# A nanobody against a VRR-NUC domain protein

The binder covers a largely helical surface of a VRR-NUC domain-containing protein from Thermaceae. Hydrophobic side chains lie there among arginines and glutamates, with the N-terminal loop alongside.

Target: MPGAMDIHSFRRRLAEAMSEAEIQQGIVRYLRATGWVVLEIKGNARRGGTVFQTKGIPDLYAVRKGRSLWLEVKRPGQRPRPEQEALHERLRQEGCEVHVIDGVEALERLL

Starting nanobody: DVQLQASGGGSVQAGGSLRLSCVASQNISGIPLLGWYRQVPGSQRERVALIYEGSSFYAGSVEGRFTISRDNAKNSIYLQMNNLKPEDSAVYYCRALSLLDYWGQGTQVTVSS

Computed backbone of the complex, before any changes:
């Protein structure tokens, strides 16, 4: 087998093996298993929200012991759309943590 | 360095069951992605089942029939295959993906009508 690969190669191979939605599922289950309350934004809208949502809302909101995280899940090499970046920056200006992550490994570095 | 040894393949009649095993040479508890893939001659390797950070994912063609699992104490990954069909015939490969990407050598599964 080849030797160790760099983190960019790992992220690329993860993205080849799994869809963004599957990676997001992995992130959600990891957070819940480690004690976070996780709100999935798409799921919340379907349960009784309006058809309209604020454009650019991150995929996930997670809370544990006084810390809260807005998390946008993207594949490696993808950037948030302009409306997402605008909202992320506005949320950060108000003191929120907003992070773009591409897997549990990226999430673990925040925690 | 991780080495993966796959076993448990064989011949079985349609409707039968097999359990594939993949033994790792090192501790697998920290590996983010573990999985089983399969390949028939002339085709690309296709994803069958994965464990990613505790969550399991399956190809649509095997969902409800196959179960992936791990036993960290035995450094092993399993694929329980039930209600086998002829189209499940393939060489099955286990995979461990971290900063290193390791594949087992494969085990043949043959399902006859």
């Amino acid at each position: 087998m080849p030797g160790a690969m760099d983190i960019h190669s790992f992220r690329r191979r993860l993205a080849e093996a799994m869809s963004e939605a599957e990676i997001q599922q992995g992130i959600v289950r990891y957070l819940r298993a480690t004690g976070w309350v996780v709100l999935e934004i798409k799921g919340n809208a379907r349960r009784g929200g309006t058809v309209f949502q604020t454009k650019g809302i991150p995929d996930l909101y997670a809370v544990r012991k006084g810390r809260s995280l807005w998390l946008e899940v993207k594949r490696p090499g993808q950037r948030p759309r302009p409306e997402q970046e605008a909202l992320h920056e506005r949320l950060r200006q108000e003191g929120c943590e907003v992070h773009v992550i591409d897997g549990v490994e990226a999430l673990e570095r925040l925690l | 360095d991780v080495q993966l040894q796959a076993s448990g393949g064989g011949s079985v009649q349609a409707g039968g069951s097999l359990r594939l095993s993949c033994v790792a040479s090192q501790n697998i508890s920290g590996i983010p992605l573990l999985g089983w893939y399969r390949q028939v001659p002339g085709s690309q390797r296709e994803r069958v089942a994965l464990i990613y950070e505790g969550s399991s994912f399956y190809a649509g063609s095997v969902e409800g029939r196959f179960t992936i699992s791990r036993d960290n104490a035995k450094n092993s990954i399993y694929l329980q295959m039930n209600n086998l069909k002829p189209e499940d015939s393939a060489v099955y490969y286990c995979r461990a993906l971290s900063l290193l990407d390791y594949w087992g050598q494969g085990t043949q599964v043959t399902v006859s009508s």

Numbering is sequential along each chain, not by an antibody scheme. All structures and outcomes here are computed predictions, unverified by experiment. Each mutant is made from and compared with the reference, the best design so far.

(1) L100->Y + D101->Y alters CDR3, where L100 rests on target G3 and A4 and D101 forms a salt bridge with target R13. For binding, the pair is predicted to be very harmful. No reliable complex emerges. Lost charge pairing and added bulk are both plausible causes.

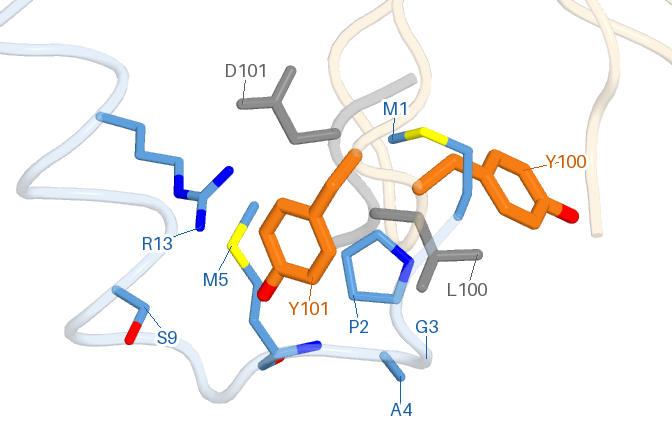
L100->Y + D101->Y overlaid on the reference pose near target G3, A4 and R13, with old side chains gray, new ones orange and target residues blue. Only one of the repeated predictions is pictured each time, with dashes for its possible hydrogen bonds; the description keeps to bonds found in a majority of the models.

(2) S55->E + F57->W changes CDR2, where S55 hydrogen-bonds to target R29 and F57 lies against target M18, E22 and Q25. The result is probably a far worse binder, with no dependable pose. Glutamate could in principle pair with R29, but either larger side chain may fit poorly.

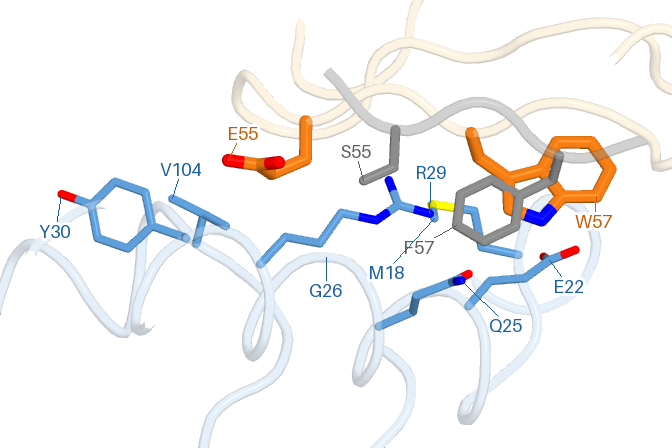
S55->E + F57->W near target M18, E22, Q25 and R29.

(3) D101->R reverses the charge of the residue paired with target R13. Introducing it is predicted to lower affinity sharply. The binder finds no convincing placement, probably because attraction to R13 becomes repulsion.

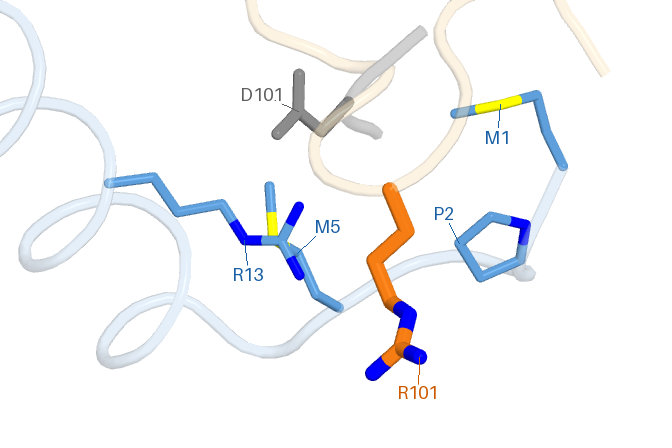
D101->R overlaid on the reference pose near target R13.

(4) S98->I enlarges a CDR3 residue that only grazes target M5 and F10. The predicted effect on binding is severely harmful. The pose becomes uncertain, suggesting that this position has little room for a branched side chain.

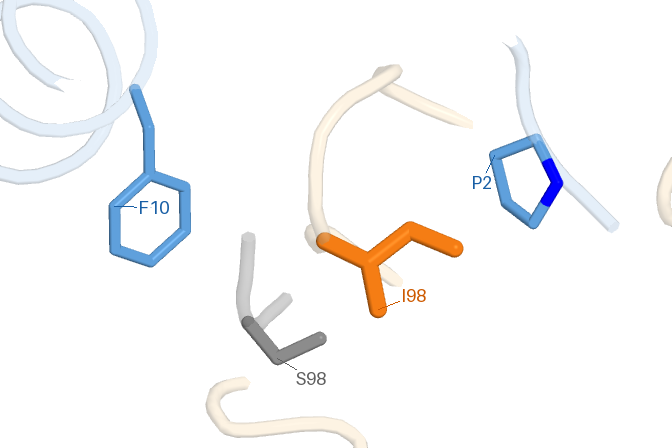
S98->I near target P2 and F10.

(5) L100->G removes the side chain lying on target G3 and A4. This is probably a better binder, and it becomes the reference. G100 just brushes target M5, while in CDR2 the hydrogen bond to target R29 passes from S55 to the backbone of G54. Glycine may let CDR3 settle more comfortably, although the contacts do not establish this.

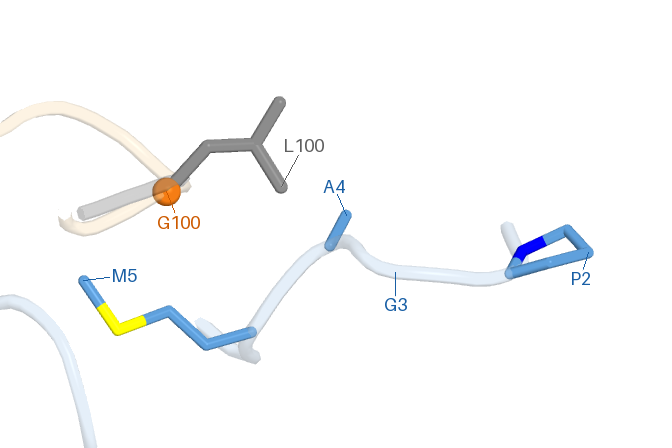
L100->G beside target P2, G3, A4 and M5.

(6) E53->P replaces a CDR2 residue resting on target V104. Introducing proline is expected to reduce affinity greatly. No trustworthy pose remains, perhaps because its ring forces an unsuitable shape on the loop.

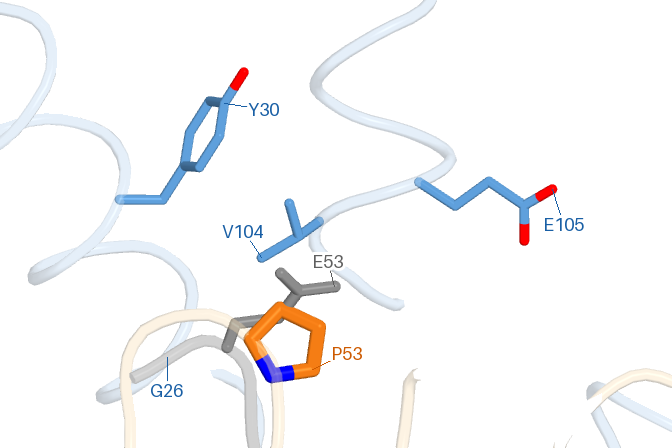
E53->P near target V104 and E105.

(7) S55->N + F57->L replaces a serine now only skimming target Q25, G26 and R29, and the ring covering target M18, E22 and Q25. For modelled binding, the pair is very damaging, and the complex is poorly defined. Leucine may be an inadequate substitute for a flat ring, but the asparagine could also be responsible.

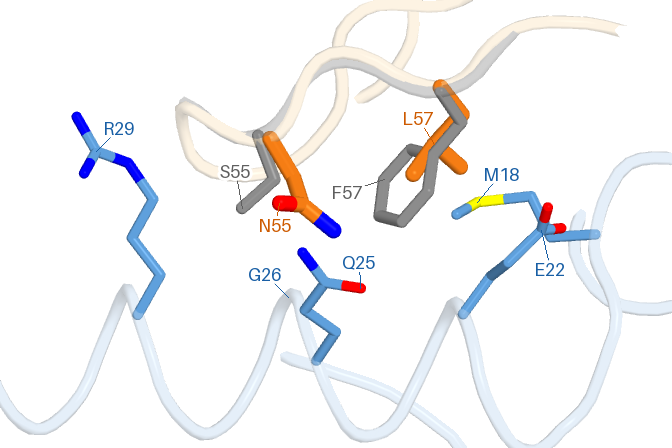
S55->N + F57->L overlaid on the reference pose near target M18, E22, Q25 and R29.

(8) S98->D puts a charge where serine lightly touches target M5 and F10. The mutant is probably a worse binder. Its local contacts stay slight, but CDR2 shifts. Binder E53 gains packing on target G103 and hydrogen bonds to the backbone of target V104 and E105, while binder Y52 loses its V104 hydrogen bond and its packing on target I23 and G26. A carboxylate may be unwelcome near the nonpolar M5 and F10.

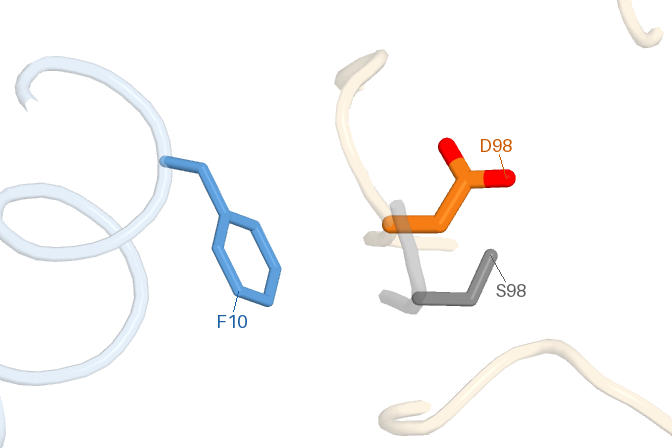
S98->D near target F10.

(9) G54->I + S98->A changes the glycine whose backbone bonds to target R29 and the serine near target M5 and F10. Together they raise predicted affinity, and both are carried forward. I54 trades the hydrogen bond for packing on target R29 and Y30, A98 keeps only slight contact, and binder E53 lies near the like-charged target E108. The new packing is a likely benefit, though alanine's share cannot be separated.

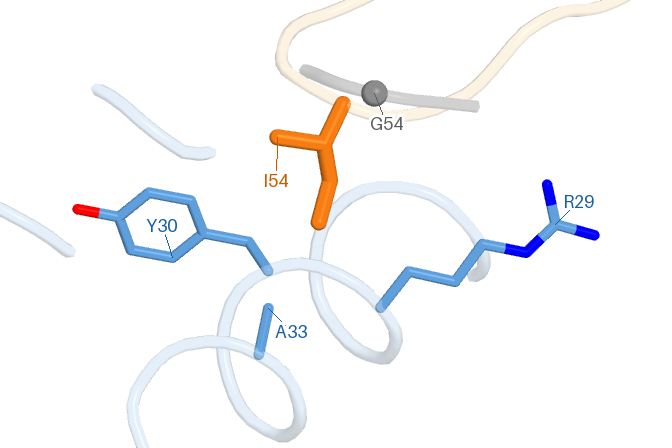
G54->I near target R29, Y30 and A33.

(10) S56->A removes a hydroxyl from a CDR2 residue scarcely touching target R29. For binding, it is predicted to be inconsequential, and the reference stands. Alanine is just as peripheral, so the hydroxyl appears to contribute little.

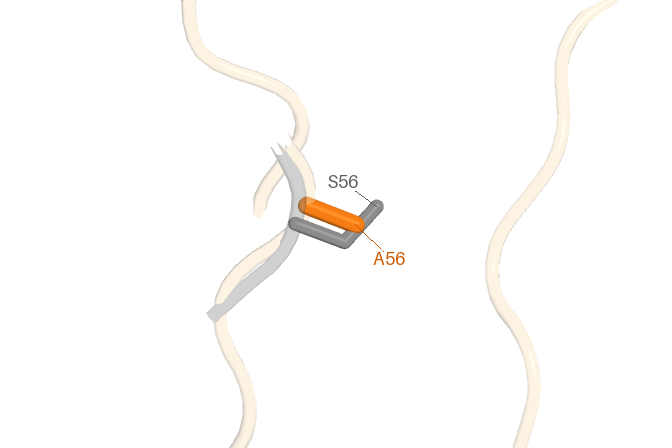
S56->A, with no target residue close enough to be drawn.

(11) E53->W + S55->A replaces a glutamate lying on target V104, close to target E108, and a serine now packed on target R29. This is probably a better binder and becomes the reference. W53 keeps the V104 contact and hydrogen-bonds to target E105, while A55 stays against R29. Binder Y52 also gains packing and a hydrogen bond with E105, and binder L50 draws away from target M18. Exchanging an acid for a hydrogen-bond donor plausibly suits this acidic patch, though neither mutation is tested alone.

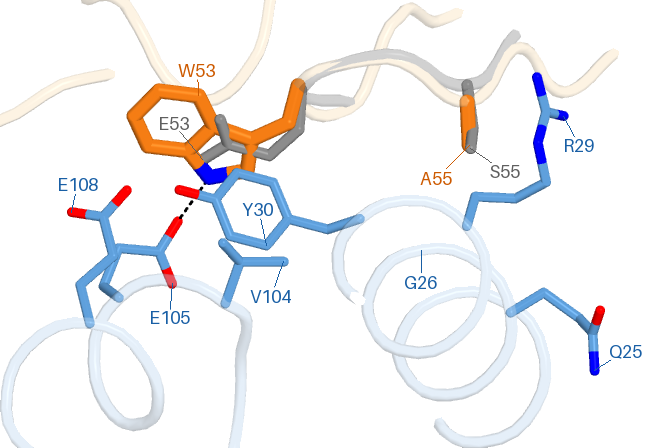
E53->W + S55->A near target R29, V104, E105 and E108.

(12) W53->E + F57->N withdraws the rings from target V104 and E105 and from target M18, E22 and Q25. Introducing the pair lowers computed affinity greatly. E53 retains only V104, and N57 only E22. Binder Y52 loses its packing on E105, and new contact between binder L50 and target A17 apparently fails to compensate.

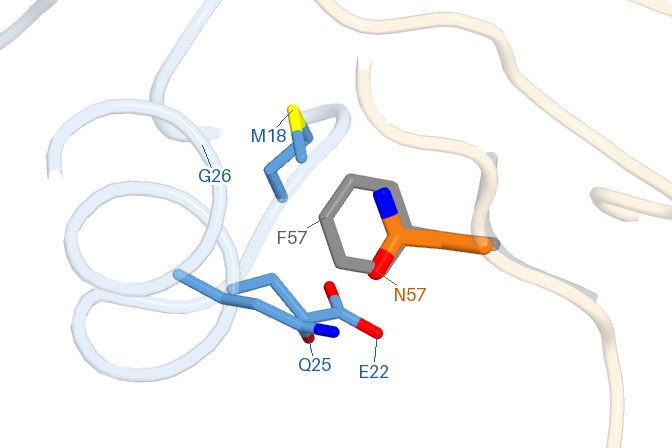
F57->N near target M18, E22 and Q25.

(13) Y52->F + Y102->V changes two tyrosines. Y52 packs on target L14, M18, G26, V104 and E105 and hydrogen-bonds to E105 and the V104 backbone, whereas Y102 in CDR3 hardly reaches target G3. The predicted effect on binding is very harmful. F52 keeps most of the packing and adds target I23, but loses E105 and the hydrogen bonds; V102 makes no stable contact. The missing Y52 hydroxyl is the likelier cause, though it is not isolated.

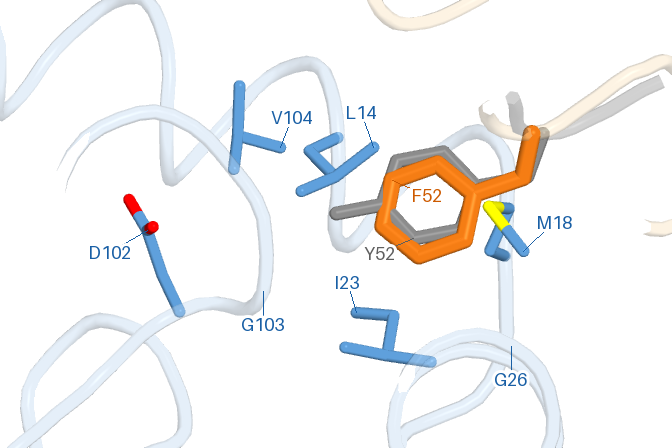
Y52->F among target L14, M18, I23, G26 and V104.

(14) L99->W enlarges a CDR3 residue that lies on target I7 and bonds backbone to backbone with target M5. The change is probably neutral for binding and is not kept. W99 loses the I7 contact but preserves the hydrogen bond, which may matter more than the side chain.

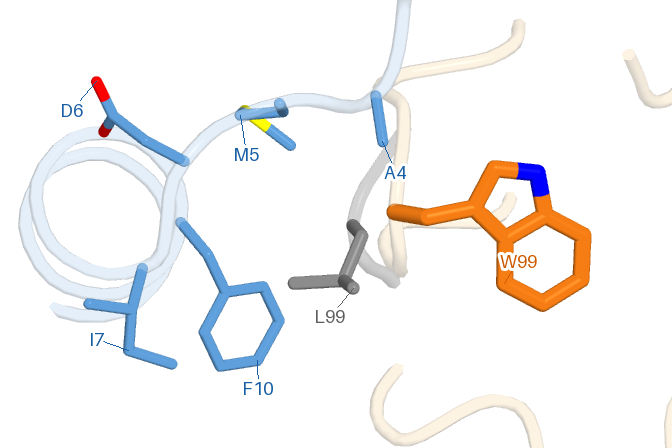
L99->W near target M5, I7 and F10.

(15) F57->P on its own removes the aromatic ring from target M18, E22 and Q25. Introducing it is predicted to weaken binding greatly. P57 touches only E22, and binder A55 loses target R29, although binder L50 regains M18. Lost coverage is a likely cause, possibly compounded by backbone strain.

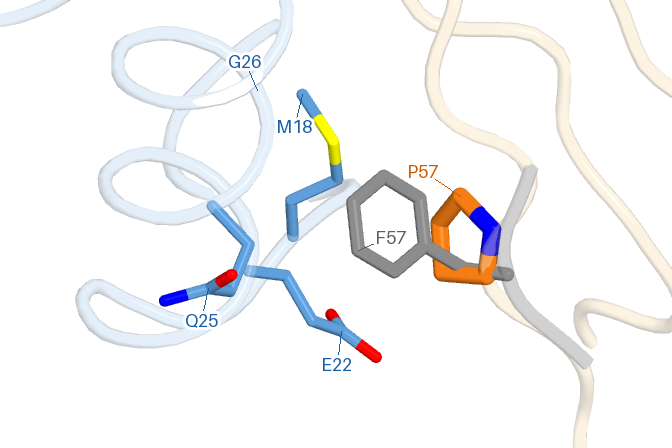
F57->P near target M18, E22 and Q25.

(16) L50->E + Y52->N alters a CDR2 leucine at the fringe of target A17 and M18, and the tyrosine spanning target L14, M18, G26, V104 and E105. For binding, the pair is expected to be very harmful. No credible pose is found. Asparagine probably cannot fill the tyrosine's place, and glutamate brings charge to a nonpolar patch.

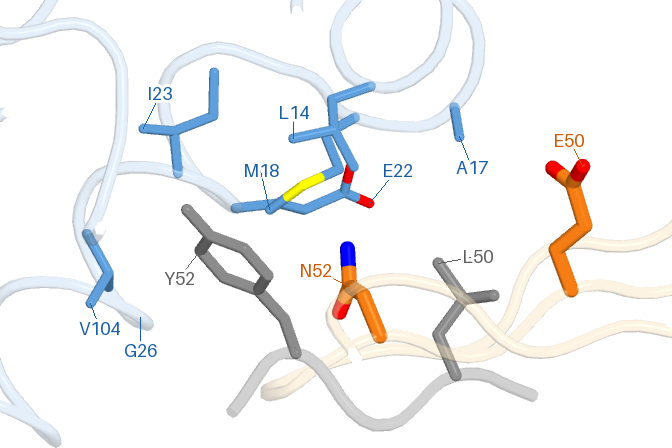
L50->E + Y52->N near target L14, A17, M18 and V104.

(17) L33->Y + L50->F enlarges a CDR1 leucine resting on target M18 and the leucine grazing target A17 and M18. The mutant probably binds about as well, and the reference is unchanged. Y33 covers target L14, A17 and M18, and F50 covers M18 and E22, but binder F57 loses M18. Binder L97 moves from target F10 to L14, while binder L99 picks up F10. Gains and losses may simply cancel.

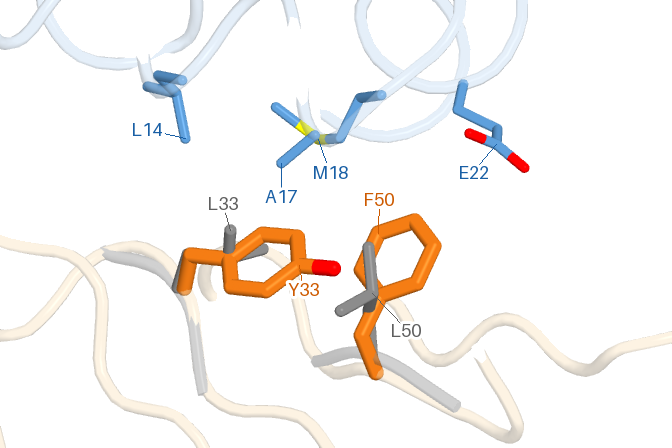
L33->Y + L50->F near target L14, A17, M18 and E22.

(18) L99->F + Y102->I changes the leucine touching target M5 and I7 and the tyrosine just reaching target G3. Introducing both leaves predicted affinity about the same, and neither is kept. F99 preserves the M5 backbone bond but loses I7, I102 has no lasting contact, and binder L97 gains M5. Both side chains appear replaceable.

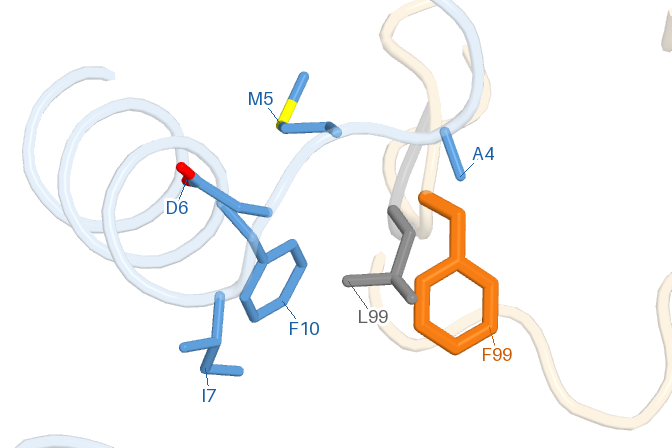
L99->F near target M5, I7 and F10.

The best design is mutant 11, carrying E53->W + G54->I + S55->A + S98->A + L100->G. It is predicted to bind far better than the starting nanobody, with a confidently modelled interface.

Final nanobody: DVQLQASGGGSVQAGGSLRLSCVASQNISGIPLLGWYRQVPGSQRERVALIYWIASFYAGSVEGRFTISRDNAKNSIYLQMNNLKPEDSAVYYCRALALGDYWGQGTQVTVSS

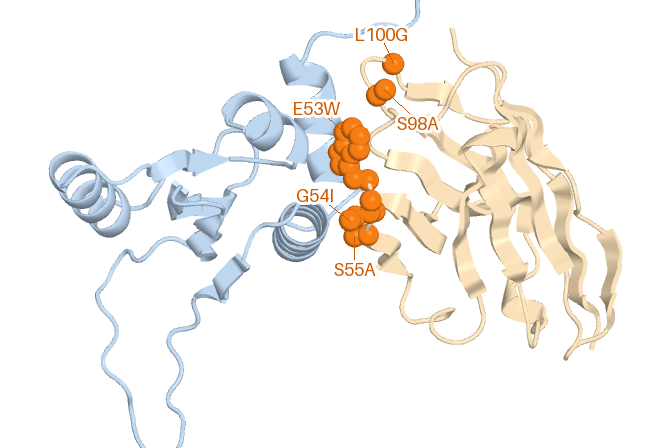
The final complex, with the target pale blue, the binder pale orange and side chains that differ from the start as orange spheres.

For this target, the predictions favor an aromatic CDR2. Y52 offers a ring to target L14 and M18 and hydrogen bonds to target V104 and E105, while F57 covers target M18, E22 and Q25. Every mutant replacing either fares far worse. Beside them, the favored combination is W53 at target V104 and E105, a hydrophobic I54 on target R29 and Y30, and a small A55.

In CDR3, the predictions favor an acid at 101 facing target R13, small uncharged residues at 98 and 100, and a backbone bond from 99 to target M5, with some freedom in that side chain. Binder P32 and L97 on target F10, L33 on target M18 and the framework R47 salt bridge to target E22 complete the interface, although P32, R47 and L97 are never varied. The changes to avoid are proline at 53 or 57, positive charge at 101, and bulk or negative charge at 98. Extra aromatic surface at 33, 50 or 99 brings no predicted gain.